User: The target is the VIT domain of human inter-alpha-trypsin inhibitor heavy chain H3.

Target sequence: LLGKRSLPEGVANGIEVYSTKINSKVTSRFAHNVVTMRAVNRADTAKEVSFDVELPKTAFITNFTLTIDGVTYPGNVKEKEVAKKQYEKAVSQGKTAGLVKASGRKLEKFTVSVNVAAGSKVTFELTYEE

Starting minibinder: MRRYILIVGKDYIVRLYEDEEGNVHIIKSLLEQFPEEIRKAAREEDEEKLRELLSEYFGEEELKEIIFQN

Predicted structure:
């Protein structure tokens, strides 16, 4: 009997997104926001995973980190400009056009790609102010 | 070919999908960027209403599977 088992909810190609959060802290001048996404590779092979965050154009990214199996790697701020150009190109090609329509504002997309080993957990954190 | 899962939380919408090369894309959008009617439907976990409202923003494939996470 050949049956197809359903994947757990929130799983694509073995990658499970099991937590996503936004935490905000308001100071006297700015809102500081931390976006957290957590995923685990449940497959038996490594998978390439792209983390994208669509931000309002007024957002100013101050930091990002990747934590892989408990070890935290600080991000390179210069990669922010590459992700912005990639987002603008995608919008010009009709990709993500629906989100632009919803906001009425031009959105910036921050993208980080990572190769996640079999069984590994990854946490992506992005800090922005507005 | 591609499998889309829309994960809806308190403050976000996540599009989770596998492209044709097997790469996984996790795209997070902030609910504050959407009209209040959509934000309300998301807070209430009203799947049918949310699917109806989001049909103007996403394709039918992207709305096929909606999961609420809080």
């Amino acid at each position: 009997l050949l049956g197809k088992r359903s994947l757990p909810e929130g799983v694509a190609n073995g990658i499970e997104v099991y937590s996503t959060k936004i935490n905000s802290k308001v100071t006297s001048r700015f809102a500081h926001n931390v976006v957290t996404m957590r995923a685990v590779n449940r497959a038996d092979t490594a998978k390439e995973v792209s983390f994208d965050v669509e931000l309002p154009k007024t957002a100013f990214i101050t930091n990002f980190t990747l934590t892989i199996d408990g070890v935290t790697y600080p991000g390179n701020v210069k990669e922010k400009e590459v992700a912005k150009k990639q987002y603008e190109k995608a919008v010009s090609q009709g990709k993500t056009a629906g989100l632009v329509k919803a906001s009425g504002r031009k959105l910036e997309k921050f993208t980080v790609s990572v190769n996640v080993a079999a069984g590994s957990k990854v946490t992506f954190e992005l800090t922005y102010e507005e | 070919m591609r499998r889309y899962i829309l994960i809806v939380g308190k403050d976000y919408i996540v599009r989770l999908y596998e492209d044709e090369e097997g790469n996984v894309h996790i795209i997070k959008s902030l609910l504050e960027q959407f009209p209040e009617e959509i934000r309300k439907a998301a807070r209430e976990e009203d799947e049918e209403k949310l699917r109806e409202l989001l049909s103007e923003y996403f394709g039918e494939e992207e709305l096929k599977e909606i999961i609420f996470q809080n």

Advisor: All structures and binding effects here are computed, not measured.

User: The first candidate is S29F/Q33Y. Binder S29 hydrogen-bonds to target E54, and Q33 rests against target P56. Does it gain or lose affinity?

Advisor: It loses predicted affinity. No reliable binding pose emerges, and this pair alone cannot show which edit is responsible.

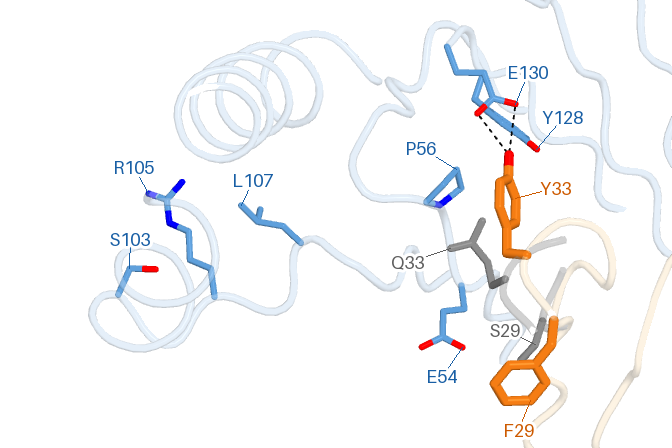
S29F/Q33Y near target E54 and P56, with old side chains gray, new ones orange and target residues blue. Dashes in these pictures mark polar contacts in a single prediction; the text follows the consensus of the predictions, so the two can differ.

User: Binder V24 touches target A12 and I15 and pairs with the backbone of E48 and S50. Does V24I make a better or worse binder?

Advisor: Probably worse, as modelled. Isoleucine keeps the pairing and target I15 but trades A12 for K47 and V49, so the extra bulk may fit less well.

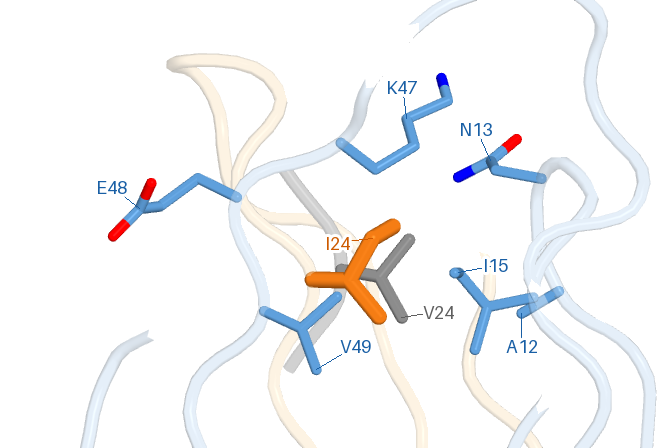
V24I beside target A12, I15, K47 and V49.

User: Is S29F alone, replacing the serine bonded to target E54, tighter or looser?

Advisor: Far looser in the prediction, with no dependable pose. Losing the hydrogen bond, adding bulk, or both could be responsible.

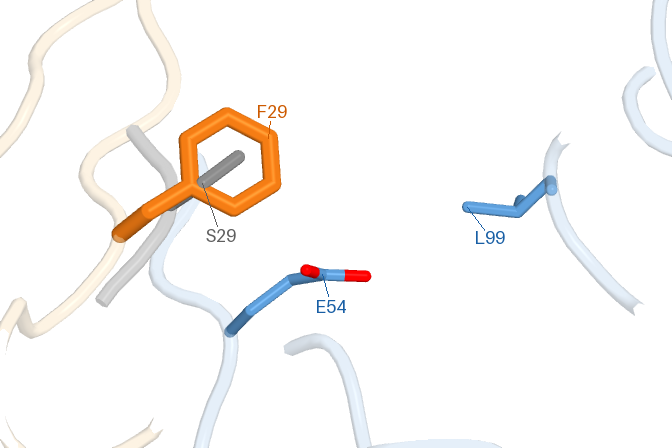
S29F near target E54 and L99.

User: Binder L30 leans on target I22. Does binding rise after L30R?

Advisor: No, predicted binding probably falls. Arginine keeps that contact, hydrogen-bonds to target Y128 and forms a salt bridge with E130. These gains may not repay the cost of stripping water from its charge.

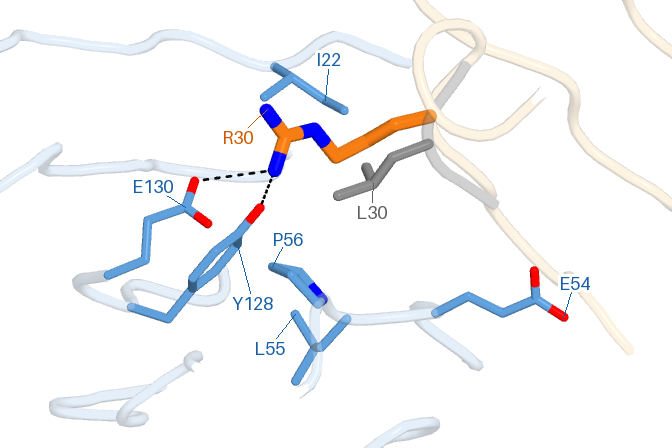
L30R among target I22, Y128 and E130.

User: Binder Q69 only grazes target V17 and T20. Does Q69L gain or lose affinity?

Advisor: It is predicted to lose a great deal. The binder has no convincing placement, which such faint original contacts do not explain.

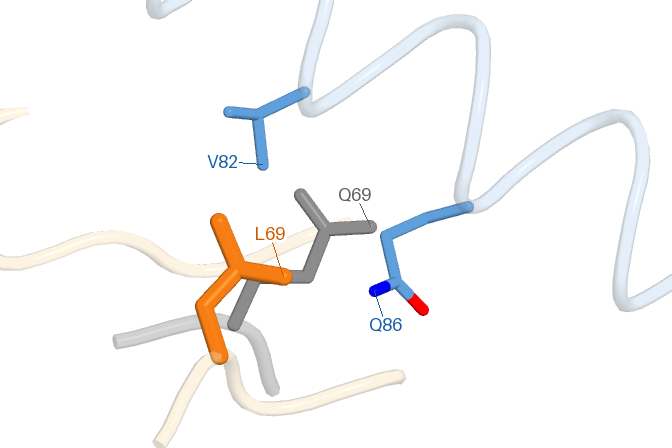
Q69L near target V82 and Q86, with the old binder laid onto the new pose.

User: S29N puts another polar residue opposite target E54. Is that a better or worse binder?

Advisor: A far worse one, computationally, again without a trustworthy pose. Both asparagine and phenylalanine fare badly, suggesting that serine's small size or exact bonding geometry matters.

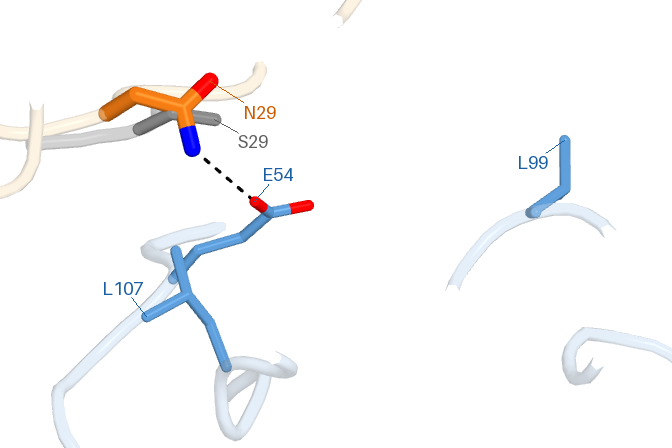
S29N near target E54, L99 and L107.

User: Binder P35 sits in a loop without lasting target contact. Is P35M tighter or looser?

Advisor: Neither; predicted affinity roughly matches the baseline, which remains the starting design. Methionine finds no steady partner either.

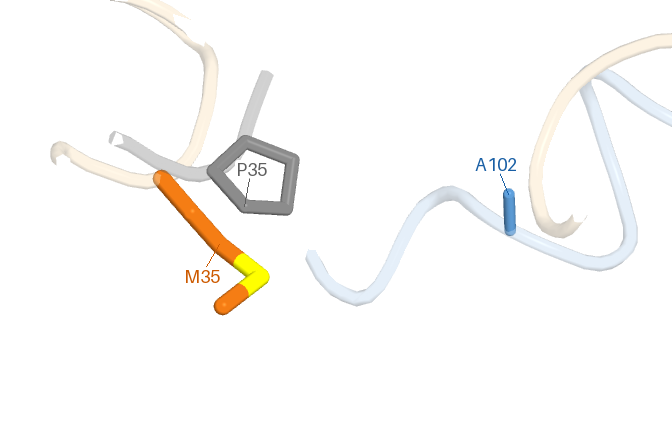
P35M near target A102.

User: N23, on the binder's third strand, lies against target E48. Does binding rise after N23R?

Advisor: Yes, predicted binding rises, and this becomes the baseline. Arginine still lies against target E48. No salt bridge appears, but a positive charge near that acid plausibly helps.

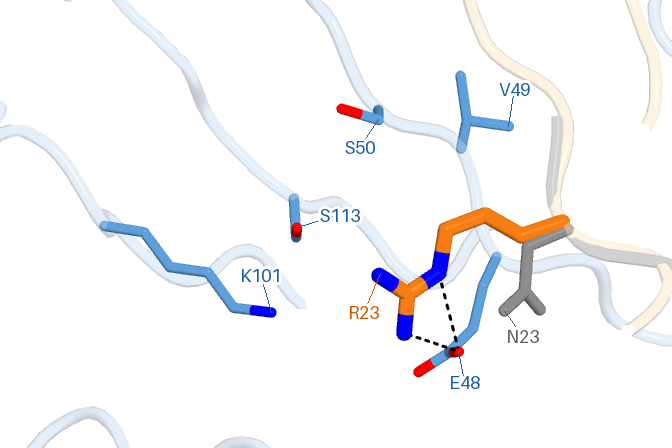
N23R beside target E48, V49 and S50.

User: Binder I7 brushes target G10 and V17, while H25 touches target S50. Does I7L/H25R gain or lose affinity?

Advisor: It loses affinity in the model. Leucine meets target V17, and arginine hydrogen-bonds to target S50 and forms a salt bridge with D52. However, binder G22 loses its bond to target N13, and binder L16 leaves target G10 and V11. Those losses may outweigh the gains, though neither edit can be singled out.

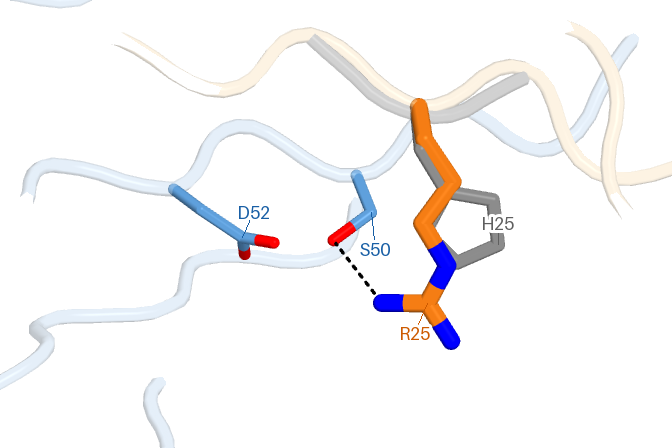
H25R beside target S50 and D52.

User: Y12, on the binder's second strand, rests on target T20. Does Y12S make a better or worse binder?

Advisor: A far better one by prediction, so the baseline is now Y12S/N23R. Serine hydrogen-bonds to target T20, binder V14 also reaches T20, and binder Q33 meets target L107. The smaller side chain may let the strand settle closer.

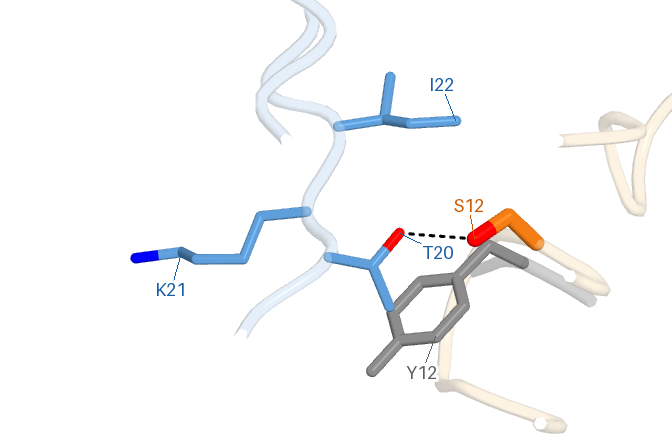
Y12S beside target T20, K21 and I22.

User: F68, on the binder's fourth strand, has no consistent target partner. Is F68W tighter or looser?

Advisor: Neither; computed affinity is about level, and the baseline stands. Tryptophan also stays out of the interface, so its larger ring probably has little to offer.

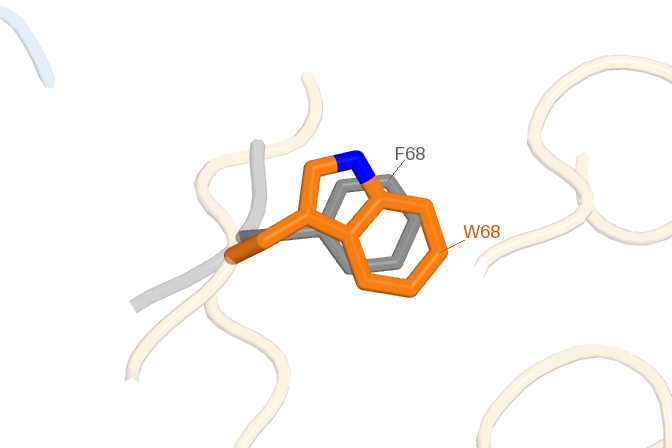
F68W, with no target residue close enough to draw.

User: V24A shrinks the valine touching target A12 and I15. Does binding rise?

Advisor: No, it is expected to fall slightly. Alanine keeps the backbone pairing and target I15 but exchanges A12 for V49, while binder G22 loses its bond to target N13. Taken with isoleucine, this suggests valine's intermediate size fits best.

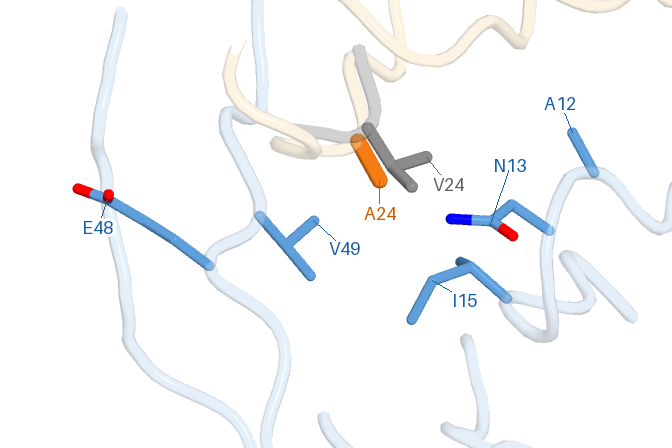
V24A beside target A12, I15 and V49.

User: In this baseline, binder Q69 hydrogen-bonds to the backbone of target V17. Does Q69I gain or lose affinity?

Advisor: Neither; predicted affinity is conserved, and glutamine stays. Isoleucine lies along target Y18, S19 and T20, perhaps making up for the lost bond. The contacts do not explain why leucine, on an earlier baseline, behaves so differently.

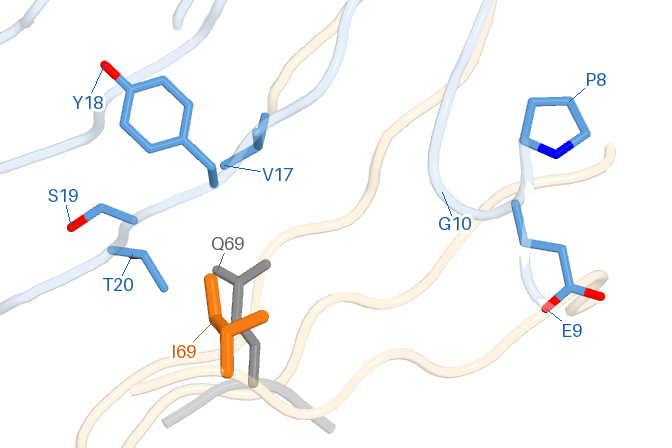
Q69I near target V17, Y18, S19 and T20.

User: Binder R23 touches target E48, and V24 touches target A12 and I15 while pairing with E48 and S50. Is R23D/V24P better or worse?

Advisor: Far worse, as predicted. Aspartate scarcely reaches target N13 and E48. Proline contacts target N13, I15, E48 and V49 but, lacking an amide hydrogen, keeps only the backbone bond to S50. Charge repulsion and broken pairing are both plausible causes, and cannot be separated here.

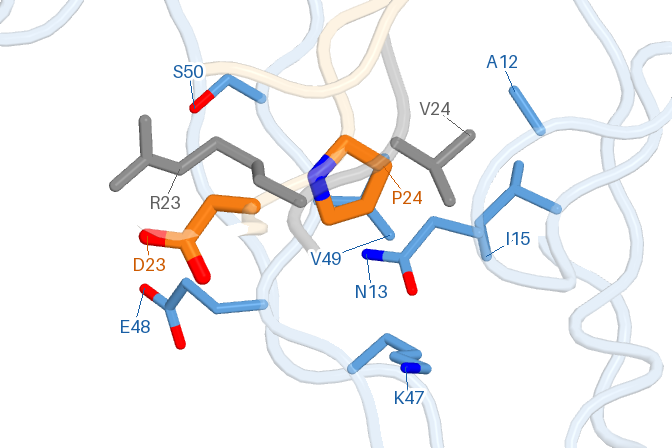
R23D/V24P near target N13, I15, E48 and S50.

User: Binder S12 and K28 both hydrogen-bond to target T20. The lysine also bonds to the backbone of target K21 and T36, touches V35 and M37, and pairs with D52 and E54. Is S12Y/K28L tighter or looser?

Advisor: Slightly tighter in the model, making it the baseline. Tyrosine covers target T20 and I22. Leucine keeps the backbone pairing and nestles against target M37 and V53, while binder V14 and I26 also gain contact with M37.

Because tyrosine is restored, this candidate differs from the earlier N23R baseline only by K28L, which therefore accounts for the predicted gain over that design. Leucine probably suits this largely nonpolar patch better than a charged lysine.

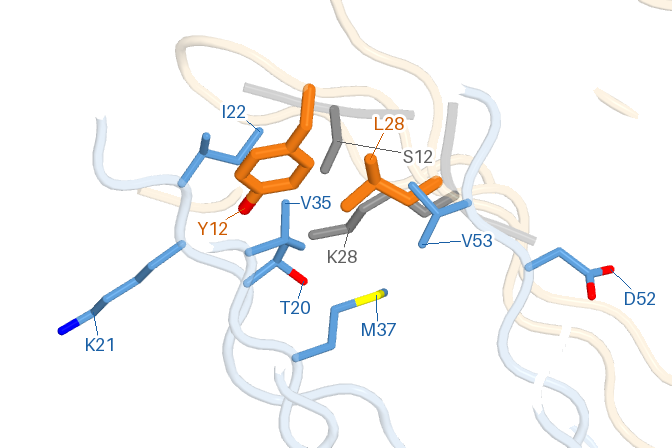
S12Y/K28L among target T20, I22, M37 and V53.

User: Binder loop residue E32 sits near the like-charged target E130. Does binding rise after E32F?

Advisor: No, predicted binding stays flat, and the edit is not kept. Phenylalanine removes the like charge but finds no stable contact, suggesting that the repulsion costs little.

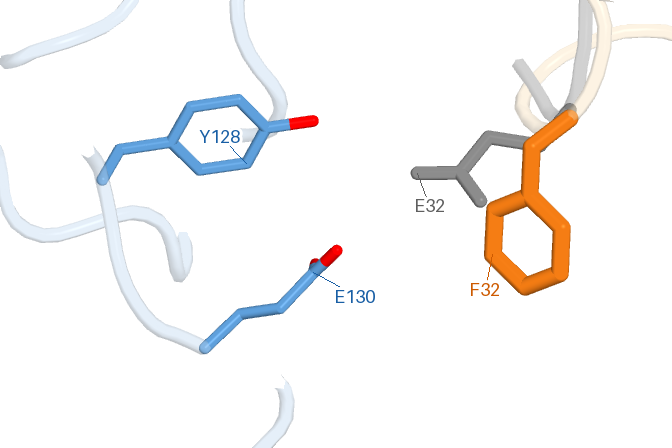
E32F near target Y128 and E130.

User: Which design is best overall, and what does this target want?

Advisor: The best carries N23R/K28L. It is predicted to bind far better than the start, with a confidently modelled interface.

Final sequence: MRRYILIVGKDYIVRLYEDEEGRVHIILSLLEQFPEEIRKAAREEDEEKLRELLSEYFGEEELKEIIFQN

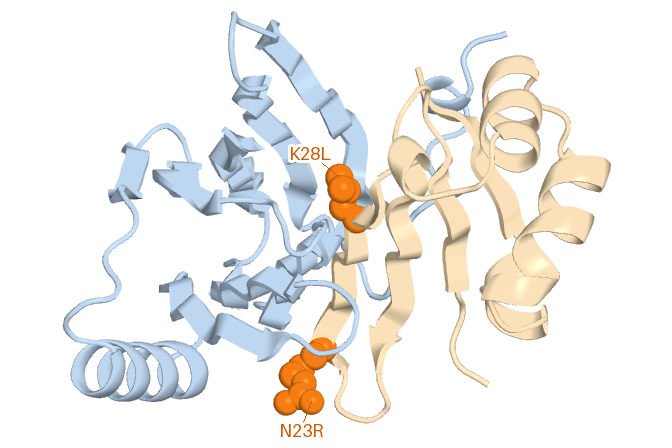
The final complex, with the target pale blue, the binder pale orange and the N23R/K28L side chains as orange spheres.

The predictions favor a binder strand whose positions 24, 26 and 28 pair with the backbone of target E48, S50, D52 and E54. Its nonpolar side chains are valine at 24 against target I15, isoleucine at 26 against target V17, M37, V49 and F51, and leucine at 28 against target M37 and V53.

On either side, they favor arginine at 23 near target E48 and a small serine at 29 bonded to target E54. At binder position 12, serine is preferred to tyrosine alongside K28, but is untested alongside L28.

They argue against enlarging binder S29, resizing V24, combining aspartate at 23 with proline at 24, or placing leucine at 69. New salt bridges from binder positions 25 and 30 come with no predicted gain in these candidates, and neither do bulky nonpolar residues at 32, 35 and 68.